# Fitting a minibinder to a glutamine cyclotransferase

A glutamate keeps unusual company on this glutamine cyclotransferase from Saprolegniaceae: it shares its patch of the target with a tyrosine and a pair of tryptophans, putting negative charge among aromatic rings. Here a 92-residue minibinder meets that site. Every structure that follows, and every gain, loss or tie, is a computed estimate rather than a measurement.

Target sequence: MLSVAWRCLALVCLQVLAQEAFAGFGAIQADAASVLSHRPYDIVTIHPHNVSSFTEGLLFDGGHLLESTGLNGQSFIREIDAVTGVGTGNEFKFPDGIFGEGIAVLNGTIYALSYQAKVGYALDRSTFALQREFAFATTTGEGWGMTTDGAHLIVSDGSATLLFLDPNSMDEVRRVVVTQHGVQVRLLNELEYIHGEIFANVWYTNQILRIDPATGHVLQALLLDQLPLLENHARTIPEDWRKMDAVMNGIAHNPLNNHVYVTGKLWDAVFELDLALPKVVHGRRVH

Starting binder: MRRKKIKKENLEKFAKFMKKKAKDYGIDESLVDDFVDYIKENMEVVDGDVDEDDVDSLEDLGEEFFEELIDENDFKHPKFLYMMKNMLLYFL

This is the structural model for those sequences.
Amino acid sequence: MLSVAWRCLALVCLQVLAQEAFAGFGAIQADAASVLSHRPYDIVTIHPHNVSSFTEGLLFDGGHLLESTGLNGQSFIREIDAVTGVGTGNEFKFPDGIFGEGIAVLNGTIYALSYQAKVGYALDRSTFALQREFAFATTTGEGWGMTTDGAHLIVSDGSATLLFLDPNSMDEVRRVVVTQHGVQVRLLNELEYIHGEIFANVWYTNQILRIDPATGHVLQALLLDQLPLLENHARTIPEDWRKMDAVMNGIAHNPLNNHVYVTGKLWDAVFELDLALPKVVHGRRVH
Amino acid sequence: MRRKKIKKENLEKFAKFMKKKAKDYGIDESLVDDFVDYIKENMEVVDGDVDEDDVDSLEDLGEEFFEELIDENDFKHPKFLYMMKNMLLYFL
């Protein structure tokens, strides 16, 4: 964190803090604060995205993106070439009347939630063949985002609660309430587990929260307001539909290069980002 | 005391928009009718322009309706209720 002369501390709101901290300070301090507040990430590559995709889940696995889409009659899980945005041919169509939601891959199985049906689907990762249906429960009766820490499924439901489920029984093992500065953060949407932290979209915002899975505390908020400005299809949608539907949603992590993929519903782009995430060294746990 | 006003055309546009959206989400459109009825019970529907005080009242009604429906014992369709609350302000 910066001192009083460098009161603009670390985070995406450094410009606000800089104004408070740097009143009467020289241009060098303002320049440093401006750089920190405006460039928390680099856009490495912008990839094509199918503009019809109502993205509700995204993950990177085995060199491919897997995407879950919503809307009645348009809900699929598709394996996508991350560079071209073209489907590989592997897909699962959700049953009629089912609105598809978050997905996770754990031990060769794709787990998928539904929005309202309180039923999910377990698929073989390599063939996308349905293996079983499962019941699940959330605090709102809805299923939103999902990821995994390698042991449990982690589920959002639009509340401030993240549920940790046993992948075999779907029983709740534990939960955390997500807070930022002591205030609950609701509307948690798509999720991704990266280096021991939960990354979460917040519905109707262009931010991604980094959350401590042990405590539910928000460690950082990433402000990605530049991405909608670089996307070209959503702005062609009438404003009322755009405001409701064409929101940022979908976070995937490539562990080989440590890049993070971010997209949105009905966007024409998937943004590959370098967030300057620290490398995980030898999987060491901190005590 | 006279109730605050909402423009009839805007309420009708809102209802039509949200019913189409309810279909896409697999939500019973009667939820939209219930919300519209709540607005009509608490505001006067008019054909003319409305002022900023009436807009502020609409925000309050949306929040009150949302809170009434978020009882954890009867909590249904929280995503869709949140959408209705926020989109109502757009159609002012």

That glutamate is the target's Glu101. The binder approaches it with helix 4, while helix 1 lies against the target's Trp241 and Met244. Each trial makes replacements in the template, the best design so far, and is judged against it.

## Helix 1 and the acidic pocket

What does K21E do in the binder's helix 1? It is predicted to be very harmful, and the template stays. Lys21 rests against the target's Trp241 and Met244 and forms a salt bridge with Asp245. Glutamate may be repelled by that aspartate, though the variant yields no reliable pose in which to check.

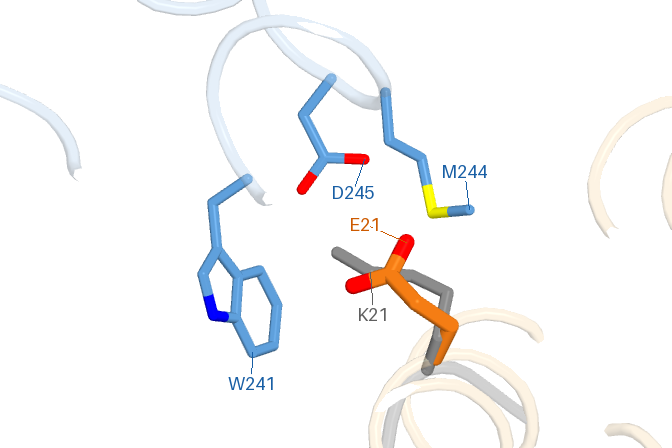
K21E laid onto the earlier pose near the target's Trp241, Met244 and Asp245, with the old side chain gray, the new one orange and target residues blue. The close-ups each come from a single predicted structure, whose polar contacts are dashed; the description keeps to bonds found in a majority of the models.

How does K21A fare at the same spot? It is a better predicted binder and becomes the template. Alanine keeps the contact with the target's Trp241 while giving up Met244 and the salt bridge. That bridge appears dispensable, and a small, neutral, helix-friendly residue may simply fit more comfortably.

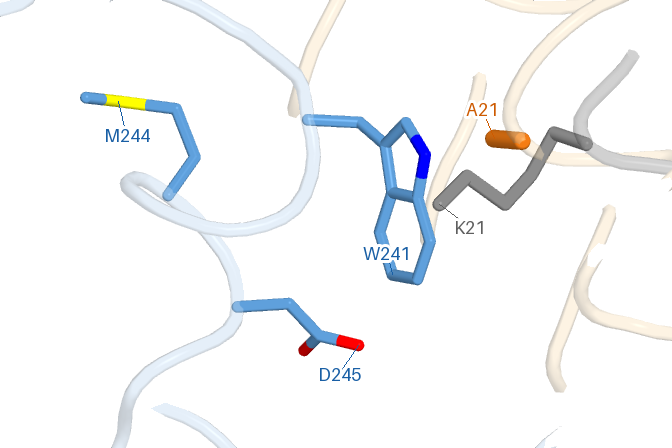
K21A with the target's Trp241, Met244 and Asp245.

What about K79I, in helix 4? The predicted effect is strongly negative, so it is dropped. The binder's Lys79 forms salt bridges with the target's Glu56 and Glu101, lies against Tyr115, Trp144 and Trp203, and hydrogen-bonds to Glu142 through the backbone. The variant cannot be placed with confidence. Lysine's long carbon chain and positive tip seem made for this aromatic, acidic pocket, whereas isoleucine has neither the reach nor the charge.

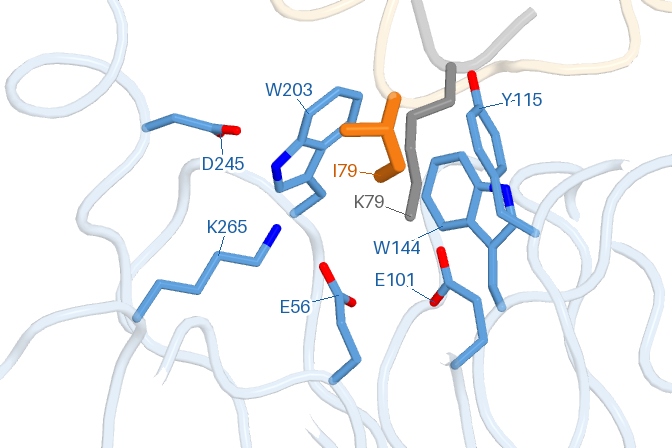
K79I laid onto the earlier pose among the target's Glu56, Glu101, Tyr115, Trp144 and Trp203.

## The rim around Tyr115 and Trp241

What comes of I27Q+E59R, in a loop and helix 3? The pair is a predicted gain and enters the template. The binder's Ile27 leans on the target's Tyr115, while Gln27 only grazes Tyr115 and Gln116 in a shifted pose. Position 59 has no lasting target contact in either form. A polar amide may suit this rim, but the credit cannot be divided between the replacements.

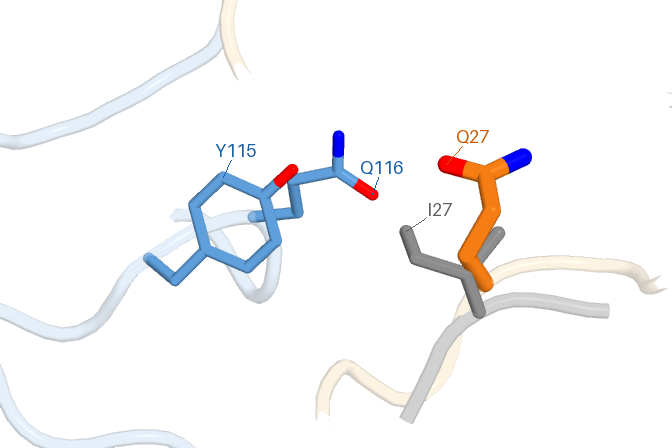
I27Q beside the target's Tyr115 and Gln116.

How does the complex respond to K20A, back in helix 1? This replacement is predicted to stabilize it and is carried forward. Lysine and alanine both merely brush the target's Trp241, so any benefit looks indirect. Elsewhere, the binder's Gln27 settles against Tyr115, Met83 reaches Trp241, and Tyr90 hydrogen-bonds to Glu239. In exchange, its Phe17 loses contact with Trp241, Asp24 loses a hydrogen bond to that ring, and Tyr82 leaves Tyr204.

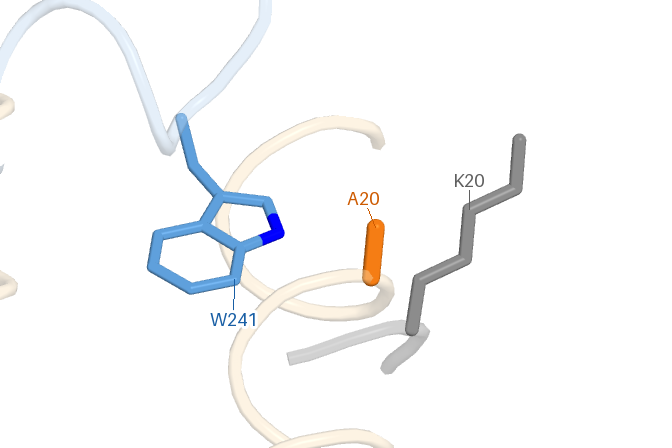
K20A next to the target's Trp241.

What happens with Q27I+H77Y, both in binder loops? The result is a large predicted loss, and neither is kept. Ile27 still touches the target's Tyr115 but cannot make glutamine's hydrogen bond to Gln116. The binder's His77 shares a backbone hydrogen bond with the target's Thr140 and nestles against Gly141 and Glu142, whereas Tyr77 contacts Gln116 instead. The larger ring may not fit the histidine's niche, although either replacement could contribute.

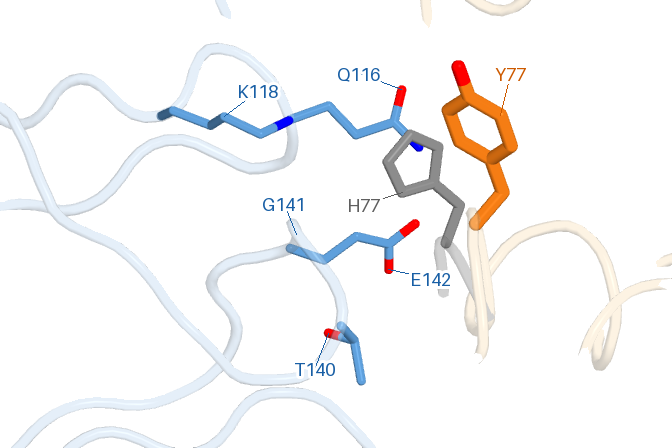
H77Y with the target's Gln116, Lys118, Thr140, Gly141 and Glu142.

## Helix 4 and the outer surface

Where does E9W+Y82I leave the design? The combination is predicted to be harmless, without improving on the template, which stands. Position 9 in helix 1 makes no regular target contact either way. In helix 4, Tyr82 lies on the target's Leu187 and Trp203, and isoleucine retains only Trp203. The binder's Met83 also loses Trp241, and Tyr90 loses Glu239. At least in this pairing, a smaller hydrophobic residue seems tolerable at 82.

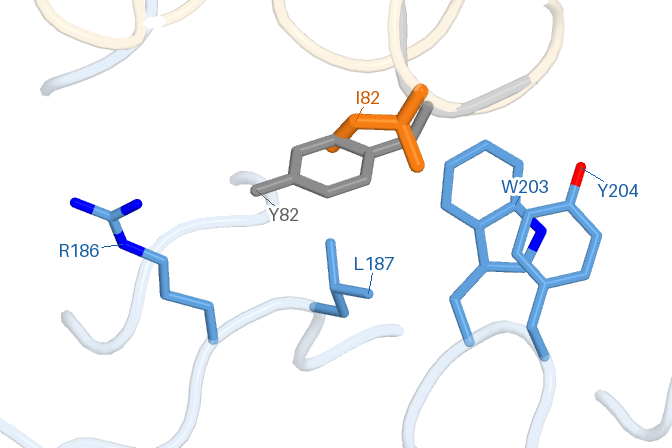
Y82I near the target's Arg186, Leu187, Trp203 and Tyr204.

And M87W, farther along helix 4? It is predicted to destabilize the complex and is set aside. Methionine fits against the target's Trp241 and Met244, and tryptophan adds Asp240. But the pose moves: the binder's Met83 gains Asp245 and loses Trp203, Gln27 leaves Tyr115, and His77 leaves Gly141. The rigid, bulky ring probably disturbs a fit that flexible methionine accommodates.

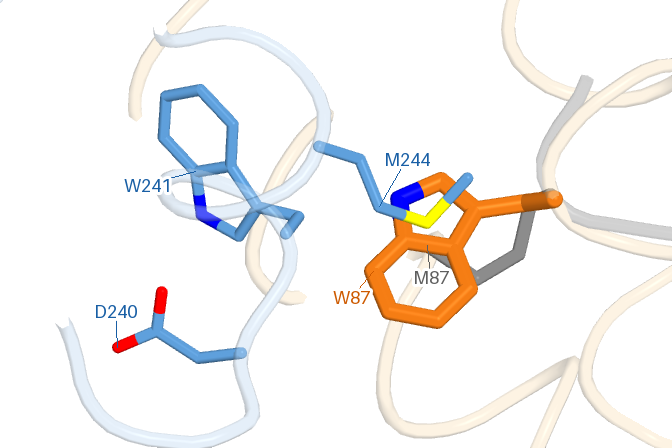
M87W against the target's Asp240, Trp241 and Met244.

Does E63M, in helix 3, make a difference? The predicted effect is neutral, so the template is unchanged. Neither side chain holds a consistent contact with the target, which probably explains why trading a charge for a hydrophobic group matters so little.

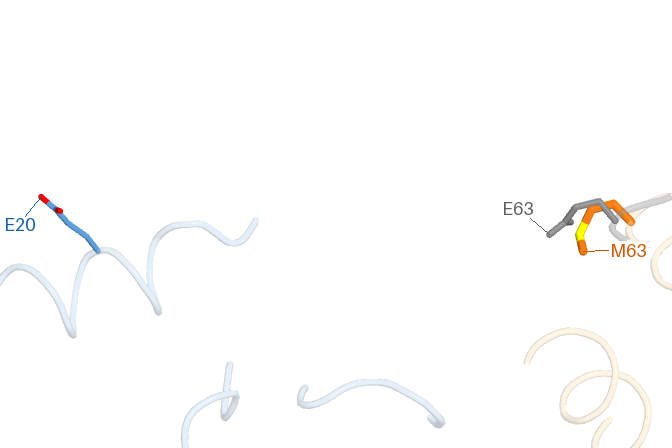
E63M shown with the target's Glu20.

## The flanks, from Thr140 to Asp240

What is the effect of A21F+F75T? This variant is a far poorer predicted binder and is discarded. Phe21 only skims the target's Trp203, Trp241 and Asp245, where alanine sat against Trp241. The binder's loop residue Phe75 covers the target's Thr140, Gly158, Ser159 and Arg186, while threonine hardly reaches Thr139 and Thr140. As the pose shifts, the binder's Asp24 loses its backbone hydrogen bond to Asn72, and Lys79 comes near the like-charged Lys265. Crowding at 21 and lost coverage at 75 are both plausible causes.

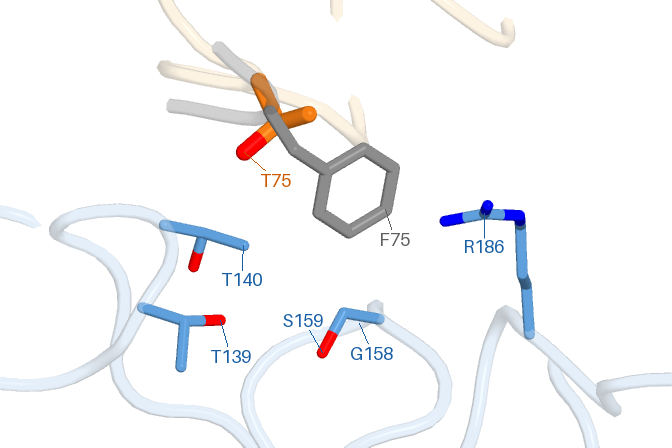
F75T with the target's Thr139, Thr140, Gly158, Ser159 and Arg186.

How about F17Y, in helix 1? It brings no real predicted change and is not adopted. Both rings lie against the target's Glu239 and Asp240, and tyrosine adds a hydrogen bond to the Glu239 backbone as the pose shifts. That bond may only repay the cost of taking the hydroxyl out of water.

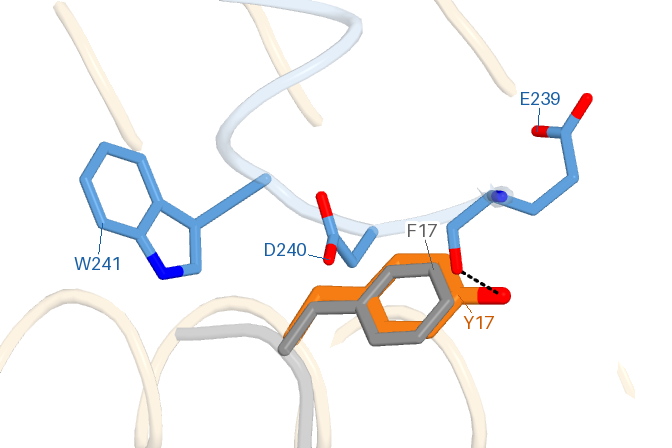
F17Y beside the target's Glu239, Asp240 and Trp241.

What follows from K13V+Y82F, in helices 1 and 4? The pair is predicted to be very harmful and goes no further. Position 13 has no persistent target contact before or after. Phe82 keeps the target's Leu187 and Trp203 and adds Tyr204, but the binder moves, separating Phe17 from Glu239, Gln27 from Tyr115 and His77 from Gly141. The contacts do not settle the cause. Isoleucine at 82 also lacks a hydroxyl and was tolerated, and valine may weaken helix 1.

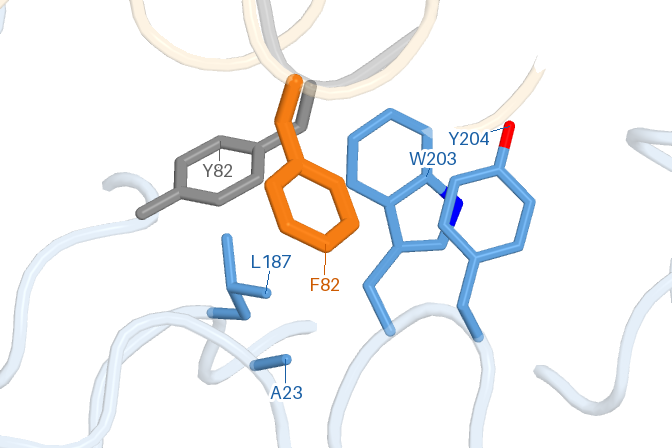
Y82F, with the old binder laid onto the new pose, shown with the target's Ala23, Leu187, Trp203 and Tyr204.

How does F17L+F75G turn out? It is a predicted loss, leaving the template in place. Leu17 touches the target's Asp240 but no longer Glu239. Gly75 scarcely meets Thr140, abandoning the rest of phenylalanine's patch. In the altered pose, the binder's Lys76 also loses its hydrogen bond to the Thr139 backbone. Both aromatic rings may provide useful coverage, but this trial cannot separate them.

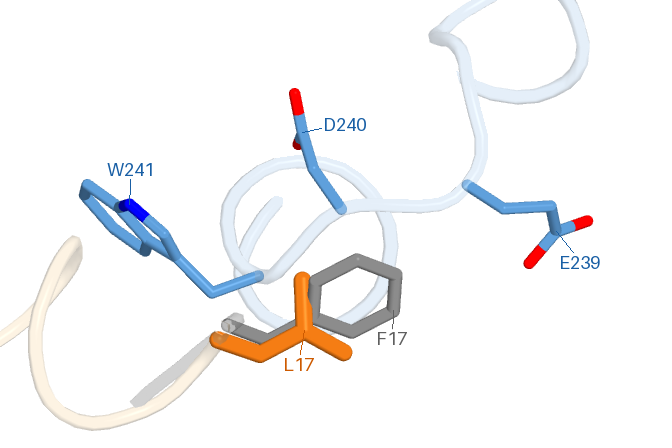
F17L near the target's Glu239, Asp240 and Trp241.

What does Y82E do in helix 4? The predicted effect is strongly negative, and tyrosine stays. Glutamate still contacts the target's Leu187 and Trp203 and gains a salt bridge with Arg186. However, the binder's Lys76 and His77 lose their hydrogen bonds to the target backbone at Thr139 and Thr140, and Gln27 leaves Tyr115. Placing a charge on this hydrophobic patch probably costs more than the bridge returns.

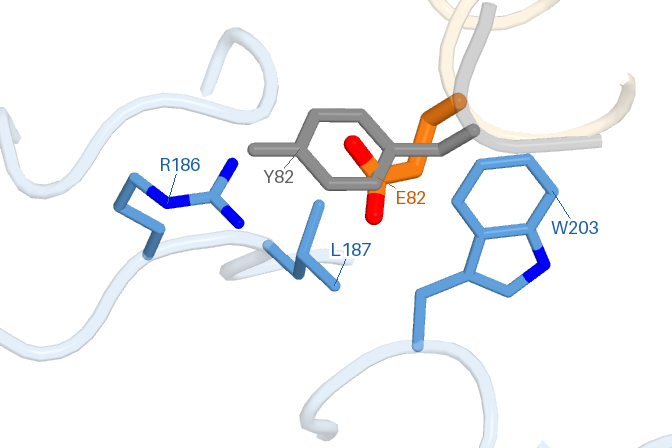
Y82E with the target's Arg186, Leu187 and Trp203.

## What the target wants

The best design carries K20A+K21A+I27Q+E59R. It is a far better predicted binder than the start, with a confidently modelled interface.

Final binder: MRRKKIKKENLEKFAKFMKAAAKDYGQDESLVDDFVDYIKENMEVVDGDVDEDDVDSLRDLGEEFFEELIDENDFKHPKFLYMMKNMLLYFL

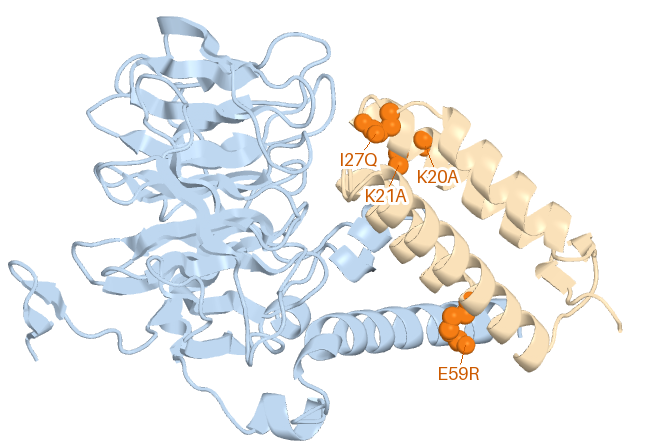
The final complex, with the target pale blue, the binder pale orange and side chains that differ from the start as orange spheres.

The predictions favor a long, positive side chain at binder position 79, reaching the target's Glu101 among aromatic rings. They favor small, neutral residues at 20 and 21, flexible methionine at 87, and an uncharged residue such as tyrosine at 82. Phenylalanine and tyrosine serve equally at 17. Gln27, Phe75 and His77 also look worth keeping, though they were only tested in paired replacements. The binder's Asp24, Tyr25, Pro78, Met83 and Tyr90 carry more of the modelled interface but remain untested.

The predictions argue against glutamate at 21 or 82, losing the lysine at 79, and a bulky ring at 87. On this target, an added contact appears worth little if it unseats the ones already in place.